# Editing a nanobody against a putative anti-sigma factor kinase

The nanobody studied here covers a mostly helical surface of a putative anti-sigma regulatory factor, a serine/threonine protein kinase from Thermomonosporaceae. This surface is a nonpolar patch bordered by acidic and basic side chains. All structures and outcomes below are computed predictions, unverified by experiment.

Target sequence: MSWIPLGARTVPADPACVRPVRRWLAGLLAGRSPCVREITDDAVLLLSETLTNAVRYGSGPTVTCSVALLPDALHIEVTNRAGATLPHFVHDADAEHGRGLPILDALARAWGYRVLLQDHLSVWCEIETGRGR

Starting nanobody: QVQLQESGGGLVQPGGSLRLSCAASGSISRRNLMGWYRQTPGNQRELVATISSKGNINYADSLKGRFTISRENAENTVYLQMNSLKPEDTAIYYCKYSAFEIDDPTADYWGQGTQVTVSS

The two are predicted to dock like this:
Amino acid sequence: MSWIPLGARTVPADPACVRPVRRWLAGLLAGRSPCVREITDDAVLLLSETLTNAVRYGSGPTVTCSVALLPDALHIEVTNRAGATLPHFVHDADAEHGRGLPILDALARAWGYRVLLQDHLSVWCEIETGRGR
Amino acid sequence: QVQLQESGGGLVQPGGSLRLSCAASGSISRRNLMGWYRQTPGNQRELVATISSKGNINYADSLKGRFTISRENAENTVYLQMNSLKPEDTAIYYCKYSAFEIDDPTADYWGQGTQVTVSS
Repeated sequence: MSWIPLGARTVPADPACVRPVRRWLAGLLAGRSPCVREITDDAVLLLSETLTNAVRYGSGPTVTCSVALLPDALHIEVTNRAGATLPHFVHDADAEHGRGLPILDALARAWGYRVLLQDHLSVWCEIETGRGR
Repeated sequence: QVQLQESGGGLVQPGGSLRLSCAASGSISRRNLMGWYRQTPGNQRELVATISSKGNINYADSLKGRFTISRENAENTVYLQMNSLKPEDTAIYYCKYSAFEIDDPTADYWGQGTQVTVSS
């Protein structure tokens, strides 16, 4: 079957918005099946780090977070305007070069990014749910 | 506070094999990523492979197919099997451990490094 959107939220590009977005995500998942609820902490961690990175390295006034269910995974996506120089997201690069997001390698079954129109960058990840939704 | 104990390096001829191991001890997080990086003189450390506590594996594209990472979760030990070694694989190989906790900064730990030398 197809994916089920759970919600989307656009917030100011401000570190102070990270904690409210974490609470928002936890609320969305609280009403779902046990398999989805079991991964709530992983999902909150992934979203928190990805959103923080978007705020730190991106530009523009806002960041959009969206969440959807796939048959066997939770999909999280963070979109904002890219910064003036955007390093490629790589697996845990040395501190002198590149910016890694090791949390994606640790917790996501798959992740990637897309460059969109008007210099927007979308970073997405999927967290495997145990028995489906 | 995590300690990493690396072993398995050494001198090998081109085409040979080595198996590196790294055992993590101390306050082990249930959400962690362990892996191998390598460094040649005058260059930055580069990723070789990672494996997470959930079993997610990633390899550097240039090394795919020759190196295999694996993990014994009961002992928090990761292994790097290196086959078909070439002189350009000569480097110091470092184990890395990264832990992830809600509301805590990511904690990264590095091993002391083990030398791998591939020469005739």

Residues are numbered sequentially along each chain, not by an antibody scheme. Each mutant is made from the incumbent, the best design so far, and compared with it.

## 1. K54V/F100D

In the binder, CDR2 residue Lys54 forms a salt bridge with target Asp42 and touches Leu107, while CDR3 residue Phe100 rests on target Pro102, Ile103 and Ala106. Predicted binding is greatly reduced, and the mutant has no reliable placement. Losing a charge pair and putting a carboxylate on a nonpolar patch could each be responsible.

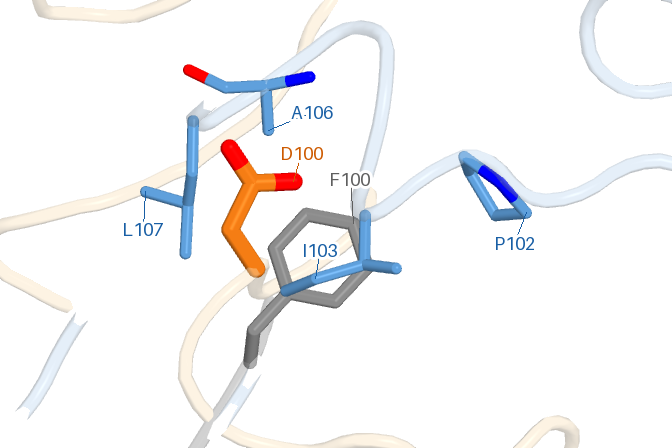
F100D laid onto the incumbent's pose near target Pro102, Ile103, Ala106 and Leu107, with the old side chain gray, the new one orange and target residues blue. Only one of the repeated predictions is pictured each time, with dashes for its possible hydrogen bonds; only those that persist from model to model count as bonds in the text.

## 2. S98Y/I102W

Both edits lie in CDR3, where Ser98 has no lasting contact and Ile102 lies against target Asp41 and Leu45. The mutant is a much poorer predicted binder, with an uncertain pose. Either large ring might crowd the interface or distort the loop.

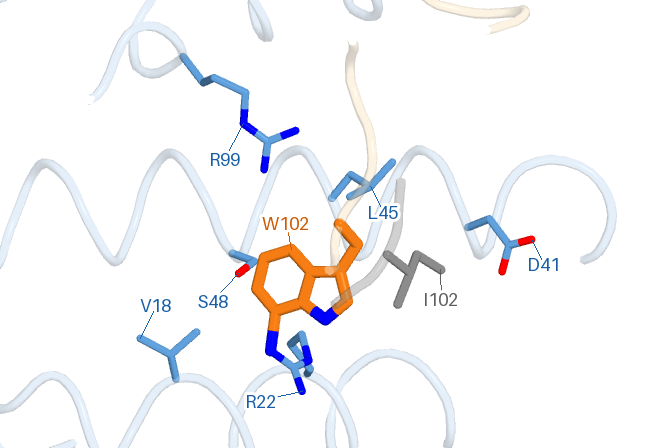
I102W near target Arg22, Asp41, Leu45 and Ser48.

## 3. N32E

Binder Asn32, in CDR1, only grazes target Ala106. Predicted binding is improved, and this mutant becomes the incumbent. Glu32 makes the same marginal contact, so the contacts do not explain the gain.

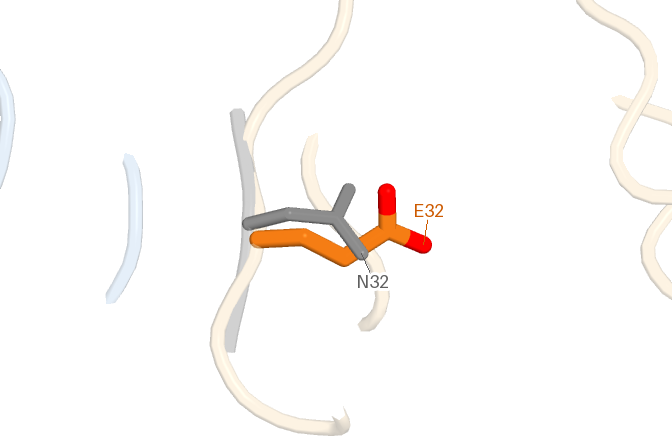
N32E, with no target residue close enough to be drawn.

## 4. S52R/N56I

In CDR2, Ser52 touches target Ala106 and hydrogen-bonds to its backbone, while Asn56 bonds to the backbone of Ala106 and Ala108. The edits are predicted to destabilize the complex severely, leaving no dependable pose. Arginine may be too large for the serine's place, and isoleucine has no hydrogen-bonding side chain.

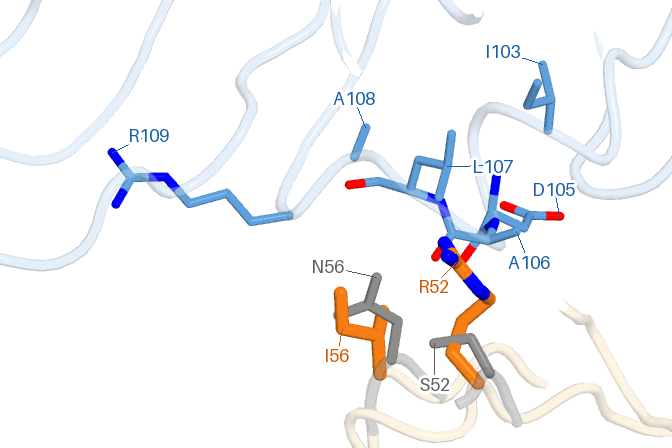
S52R/N56I laid onto the incumbent's pose near target Asp105, Ala106, Leu107 and Ala108.

## 5. K54Y/F100M

Binder Lys54 pairs with target Asp42, and binder Phe100 covers target Pro102, Ile103 and Ala106. Predicted binding is sharply reduced, with no convincing docking. Methionine keeps position 100 nonpolar, which suggests that this is not enough: the ring, the lysine's charge or both may matter.

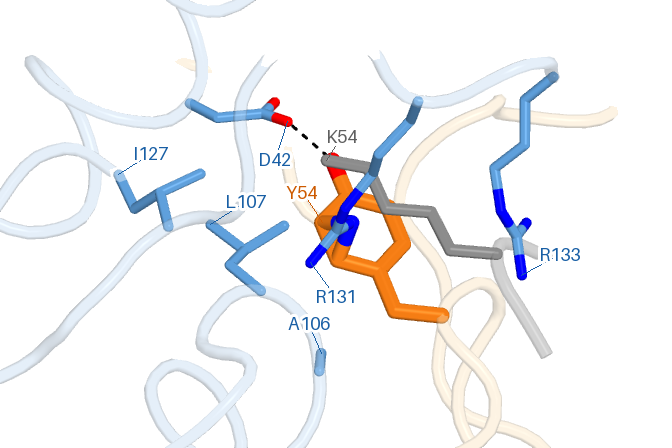
K54Y near target Asp42, Ala106 and Leu107.

## 6. I102L

In the incumbent, binder Ile102 lies against target Arg22 and Leu45. Predicted binding is essentially unchanged, and the edit is not kept. Leu102 touches target Asp41 and Leu45 in a shifted pose, where binder Leu33 gains target Pro102 and binder Asn58 loses target His91. The two aliphatic isomers appear to serve about equally well.

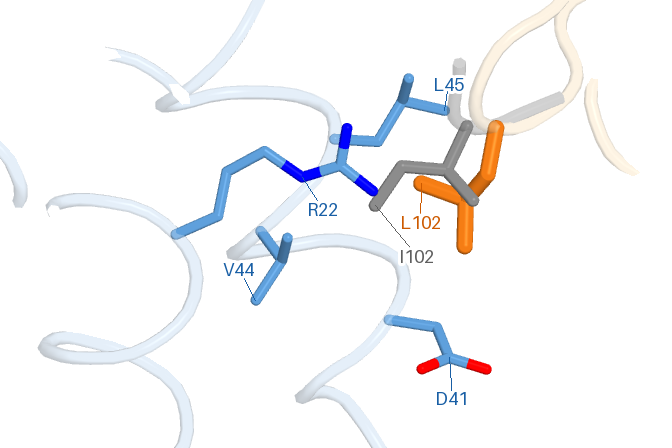
I102L near target Arg22, Asp41, Val44 and Leu45.

## 7. L33I/D103P

Leu33 of CDR1 sits on target Asp105 and Ala106, and Asp103 of CDR3 forms salt bridges with target Arg19 and Arg22. This is a far poorer predicted binder that cannot be placed with confidence. Proline removes the charge and restricts the backbone, while isoleucine's branching may fit badly at 33.

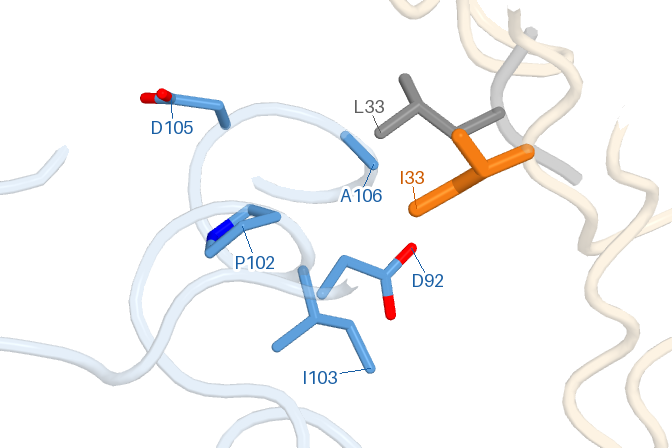
L33I near target Pro102, Ile103, Asp105 and Ala106.

## 8. K96Y/F100E

Lys96 of CDR3 has no persistent contact in the incumbent, whereas Phe100 covers target Pro102, Ile103 and Ala106. Predicted binding is greatly reduced, and the pose is unresolved. Glutamate, like aspartate, probably suits this nonpolar patch poorly, though K96Y may contribute.

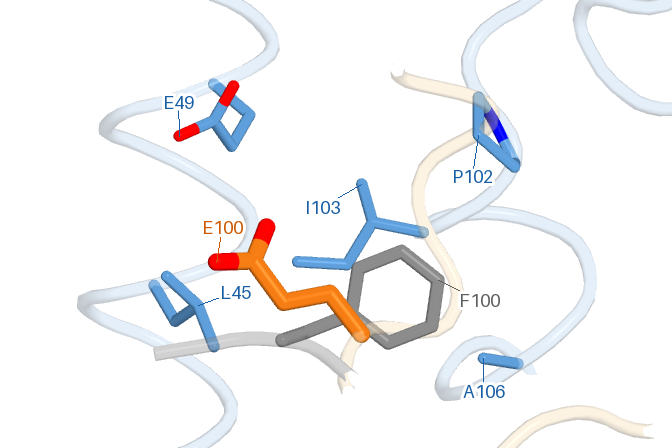
F100E laid onto the incumbent's pose near target Leu45, Glu49, Pro102, Ile103 and Ala106.

## 9. S53R/N56Y

In CDR2, Ser53 makes no steady contact, and Asn56 hydrogen-bonds to the backbone of target Ala106 and Ala108. The pair is predicted to stabilize the complex greatly and joins N32E in the incumbent.

Tyr56 lies against target Ala108 and Arg109 and hydrogen-bonds to Glu128, while Arg53 finds no partner. Binder Leu33 gains target Pro102, and binder Ser52 loses its backbone bond. Tyrosine's broad ring and polar tip plausibly outweigh the lost bonds, although neither edit is tested alone.

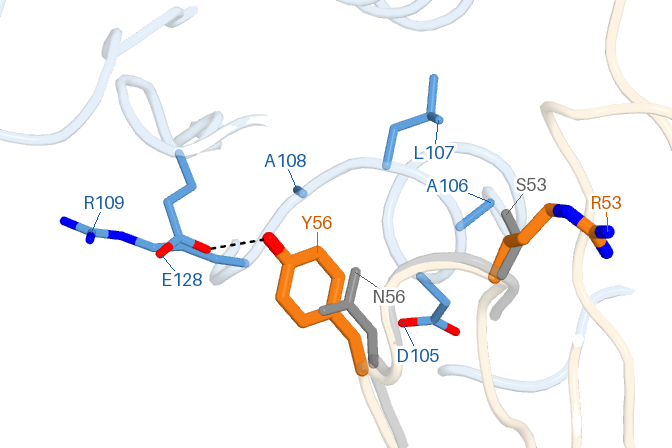
S53R/N56Y near target Ala106, Ala108, Arg109 and Glu128.

## 10. I57T/I102L

Ile57 of CDR2 has no regular contact, and Ile102 of CDR3 now only brushes target Arg22, Asp41, Val44 and Leu45. Predicted binding is about the same, so the incumbent stays. Thr57 makes no steady contact either. Leu102 settles on target Arg22, Val44 and Leu45, and binder Asp103 gains a salt bridge to target Arg19, yet these contacts bring no net benefit.

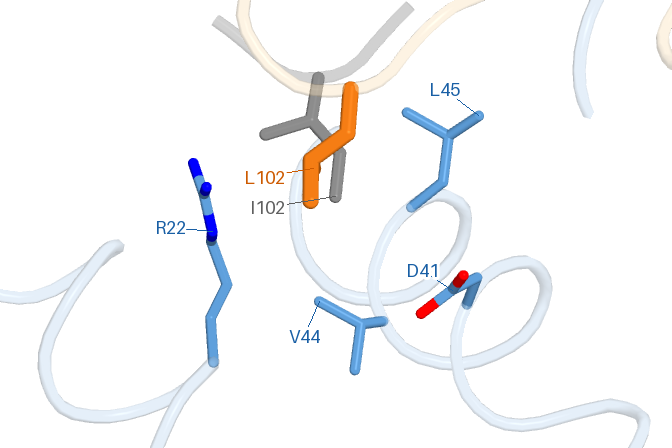
I102L near target Arg22, Asp41, Val44 and Leu45.

## 11. I102L/D104T

In CDR3, Ile102 lightly touches the same four target residues, and Asp104 has no stable partner. The mutant is a better predicted binder, and both edits are carried forward.

Leu102 rests on target Arg22 and Leu45, and binder Asp103 again reaches target Arg19. Similar contacts gave no gain in mutant 10, so the difference may involve Thr104. It makes no steady contact, but might alter the loop's shape or charge.

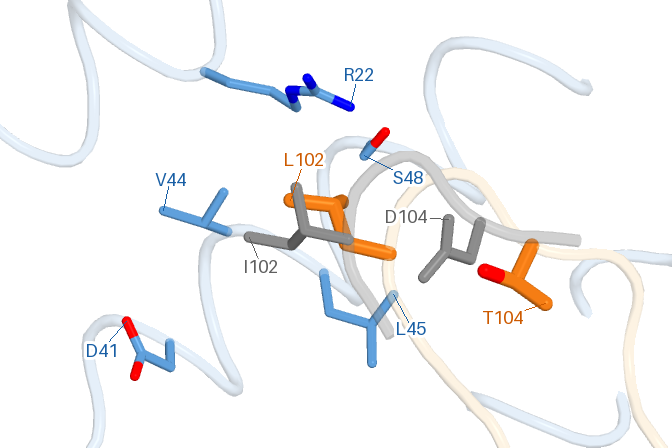
I102L/D104T near target Arg22, Asp41, Val44, Leu45 and Ser48.

## 12. R30L/L33Y

In CDR1, Arg30 has no lasting contact, while Leu33 sits on target Pro102, Asp105 and Ala106. Predicted binding is much reduced. Leu30 remains unengaged. Tyr33 keeps target Pro102 and Ala106 and hydrogen-bonds to Asp92, but loses Asp105. The ring may fit less well than leucine, though R30L cannot be excluded.

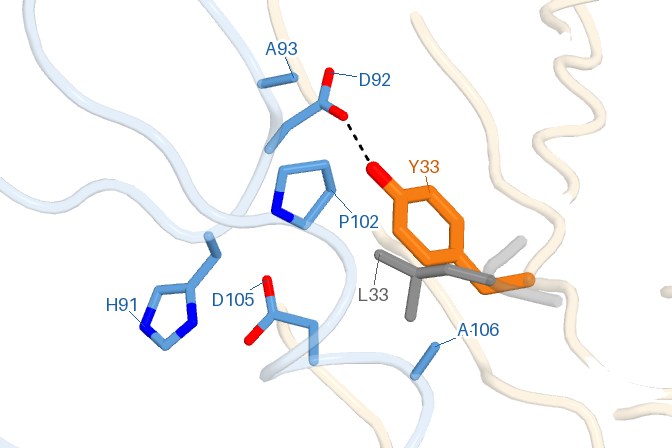
L33Y near target Asp92, Pro102, Asp105 and Ala106.

## 13. L102Q

Binder Leu102 lies against target Arg22 and Leu45. This single edit is predicted to destabilize the complex. Gln102 touches the same residues, but two salt bridges disappear: binder Lys54 with target Asp42, and binder Asp103 with target Arg19. A polar amide probably sits less well against Leu45 and may loosen the surrounding interface.

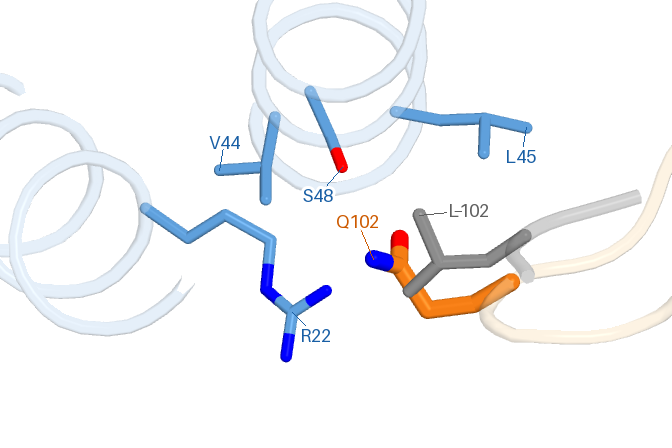
L102Q near target Arg22, Val44, Leu45 and Ser48.

## 14. R30P/F100W

Binder Arg30 has no steady partner, and binder Phe100 covers target Pro102, Ile103 and Ala106. Predicted binding is little changed, and neither edit is adopted. Pro30 stays unengaged. Trp100 keeps all three contacts and adds target Leu45, while binder Leu102 gains target Val44. The patch seems to accept a larger ring without rewarding it.

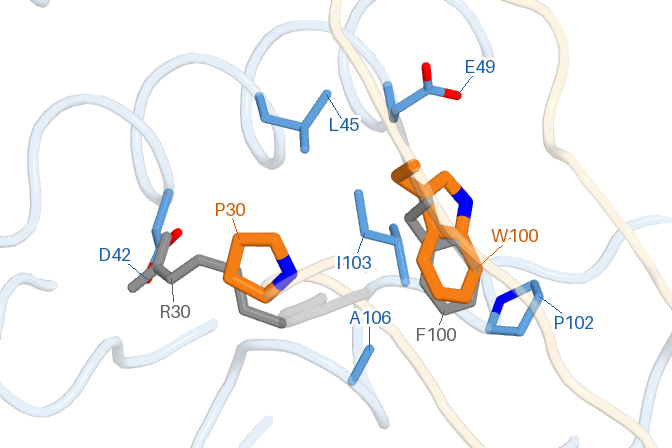
R30P/F100W near target Leu45, Pro102, Ile103 and Ala106.

## 15. L33G/D108E

Leu33 of CDR1 contacts target Pro102, Asp105 and Ala106, whereas Asp108 of CDR3 has no consistent contact. The mutant is a far poorer predicted binder. Gly33 only skims target Ala106, Glu108 finds no partner, and framework Gln44 picks up target His97. Losing leucine's nonpolar surface is the likelier cause, since D108E is conservative.

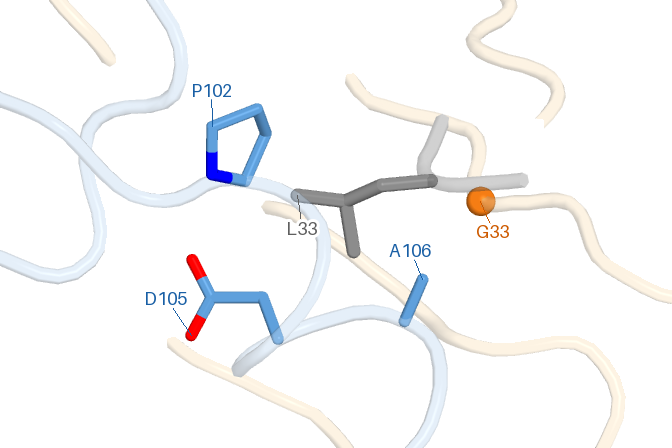
L33G near target Pro102, Asp105 and Ala106.

## The resulting design

The best design is mutant 11, carrying N32E/S53R/N56Y/I102L/D104T. It is a much better predicted binder than the starting nanobody, and its interface is modelled with confidence.

Final nanobody: QVQLQESGGGLVQPGGSLRLSCAASGSISRRELMGWYRQTPGNQRELVATISRKGYINYADSLKGRFTISRENAENTVYLQMNSLKPEDTAIYYCKYSAFELDTPTADYWGQGTQVTVSS

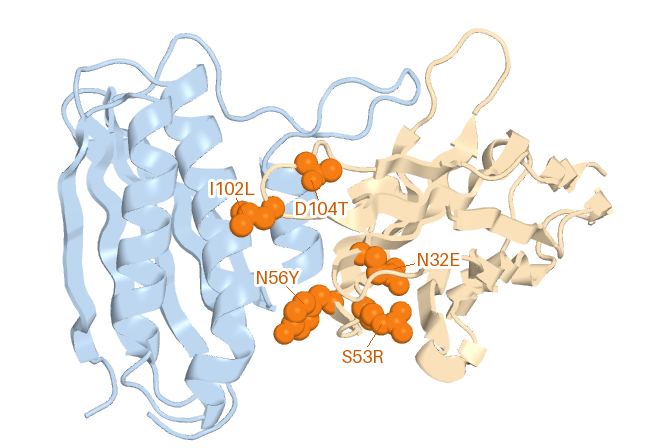
The final complex, with the target pale blue, the binder pale orange and side chains that differ from the start as orange spheres.

## What this target wants

The predictions favor nonpolar cover for target Pro102, Ile103 and Ala106, provided by an aromatic ring at binder position 100 and leucine at 33. Binder position 102, beside target Leu45, suits leucine or isoleucine. At binder position 56, tyrosine extends the interface to target Arg109 and Glu128, while nearby binder Ser52 touches target Ala106 and binder Asn58 hydrogen-bonds to target Asp105.

Complementary charges border this core. Binder Arg31, never edited, pairs with target Asp41 and Asp42, binder Lys54 with target Asp42, and binder Asp103 with target Arg19 and Arg22. Glutamate at binder position 32 is also favored, for reasons the contacts do not reveal.

In the binder, the predictions argue against glutamine at 102. More tentatively, because these edits came in pairs, they disfavor acids or methionine at 100, tryptophan at 102, arginine at 52, isoleucine at 56, replacing Leu33, and removing the charge at 54 or 103.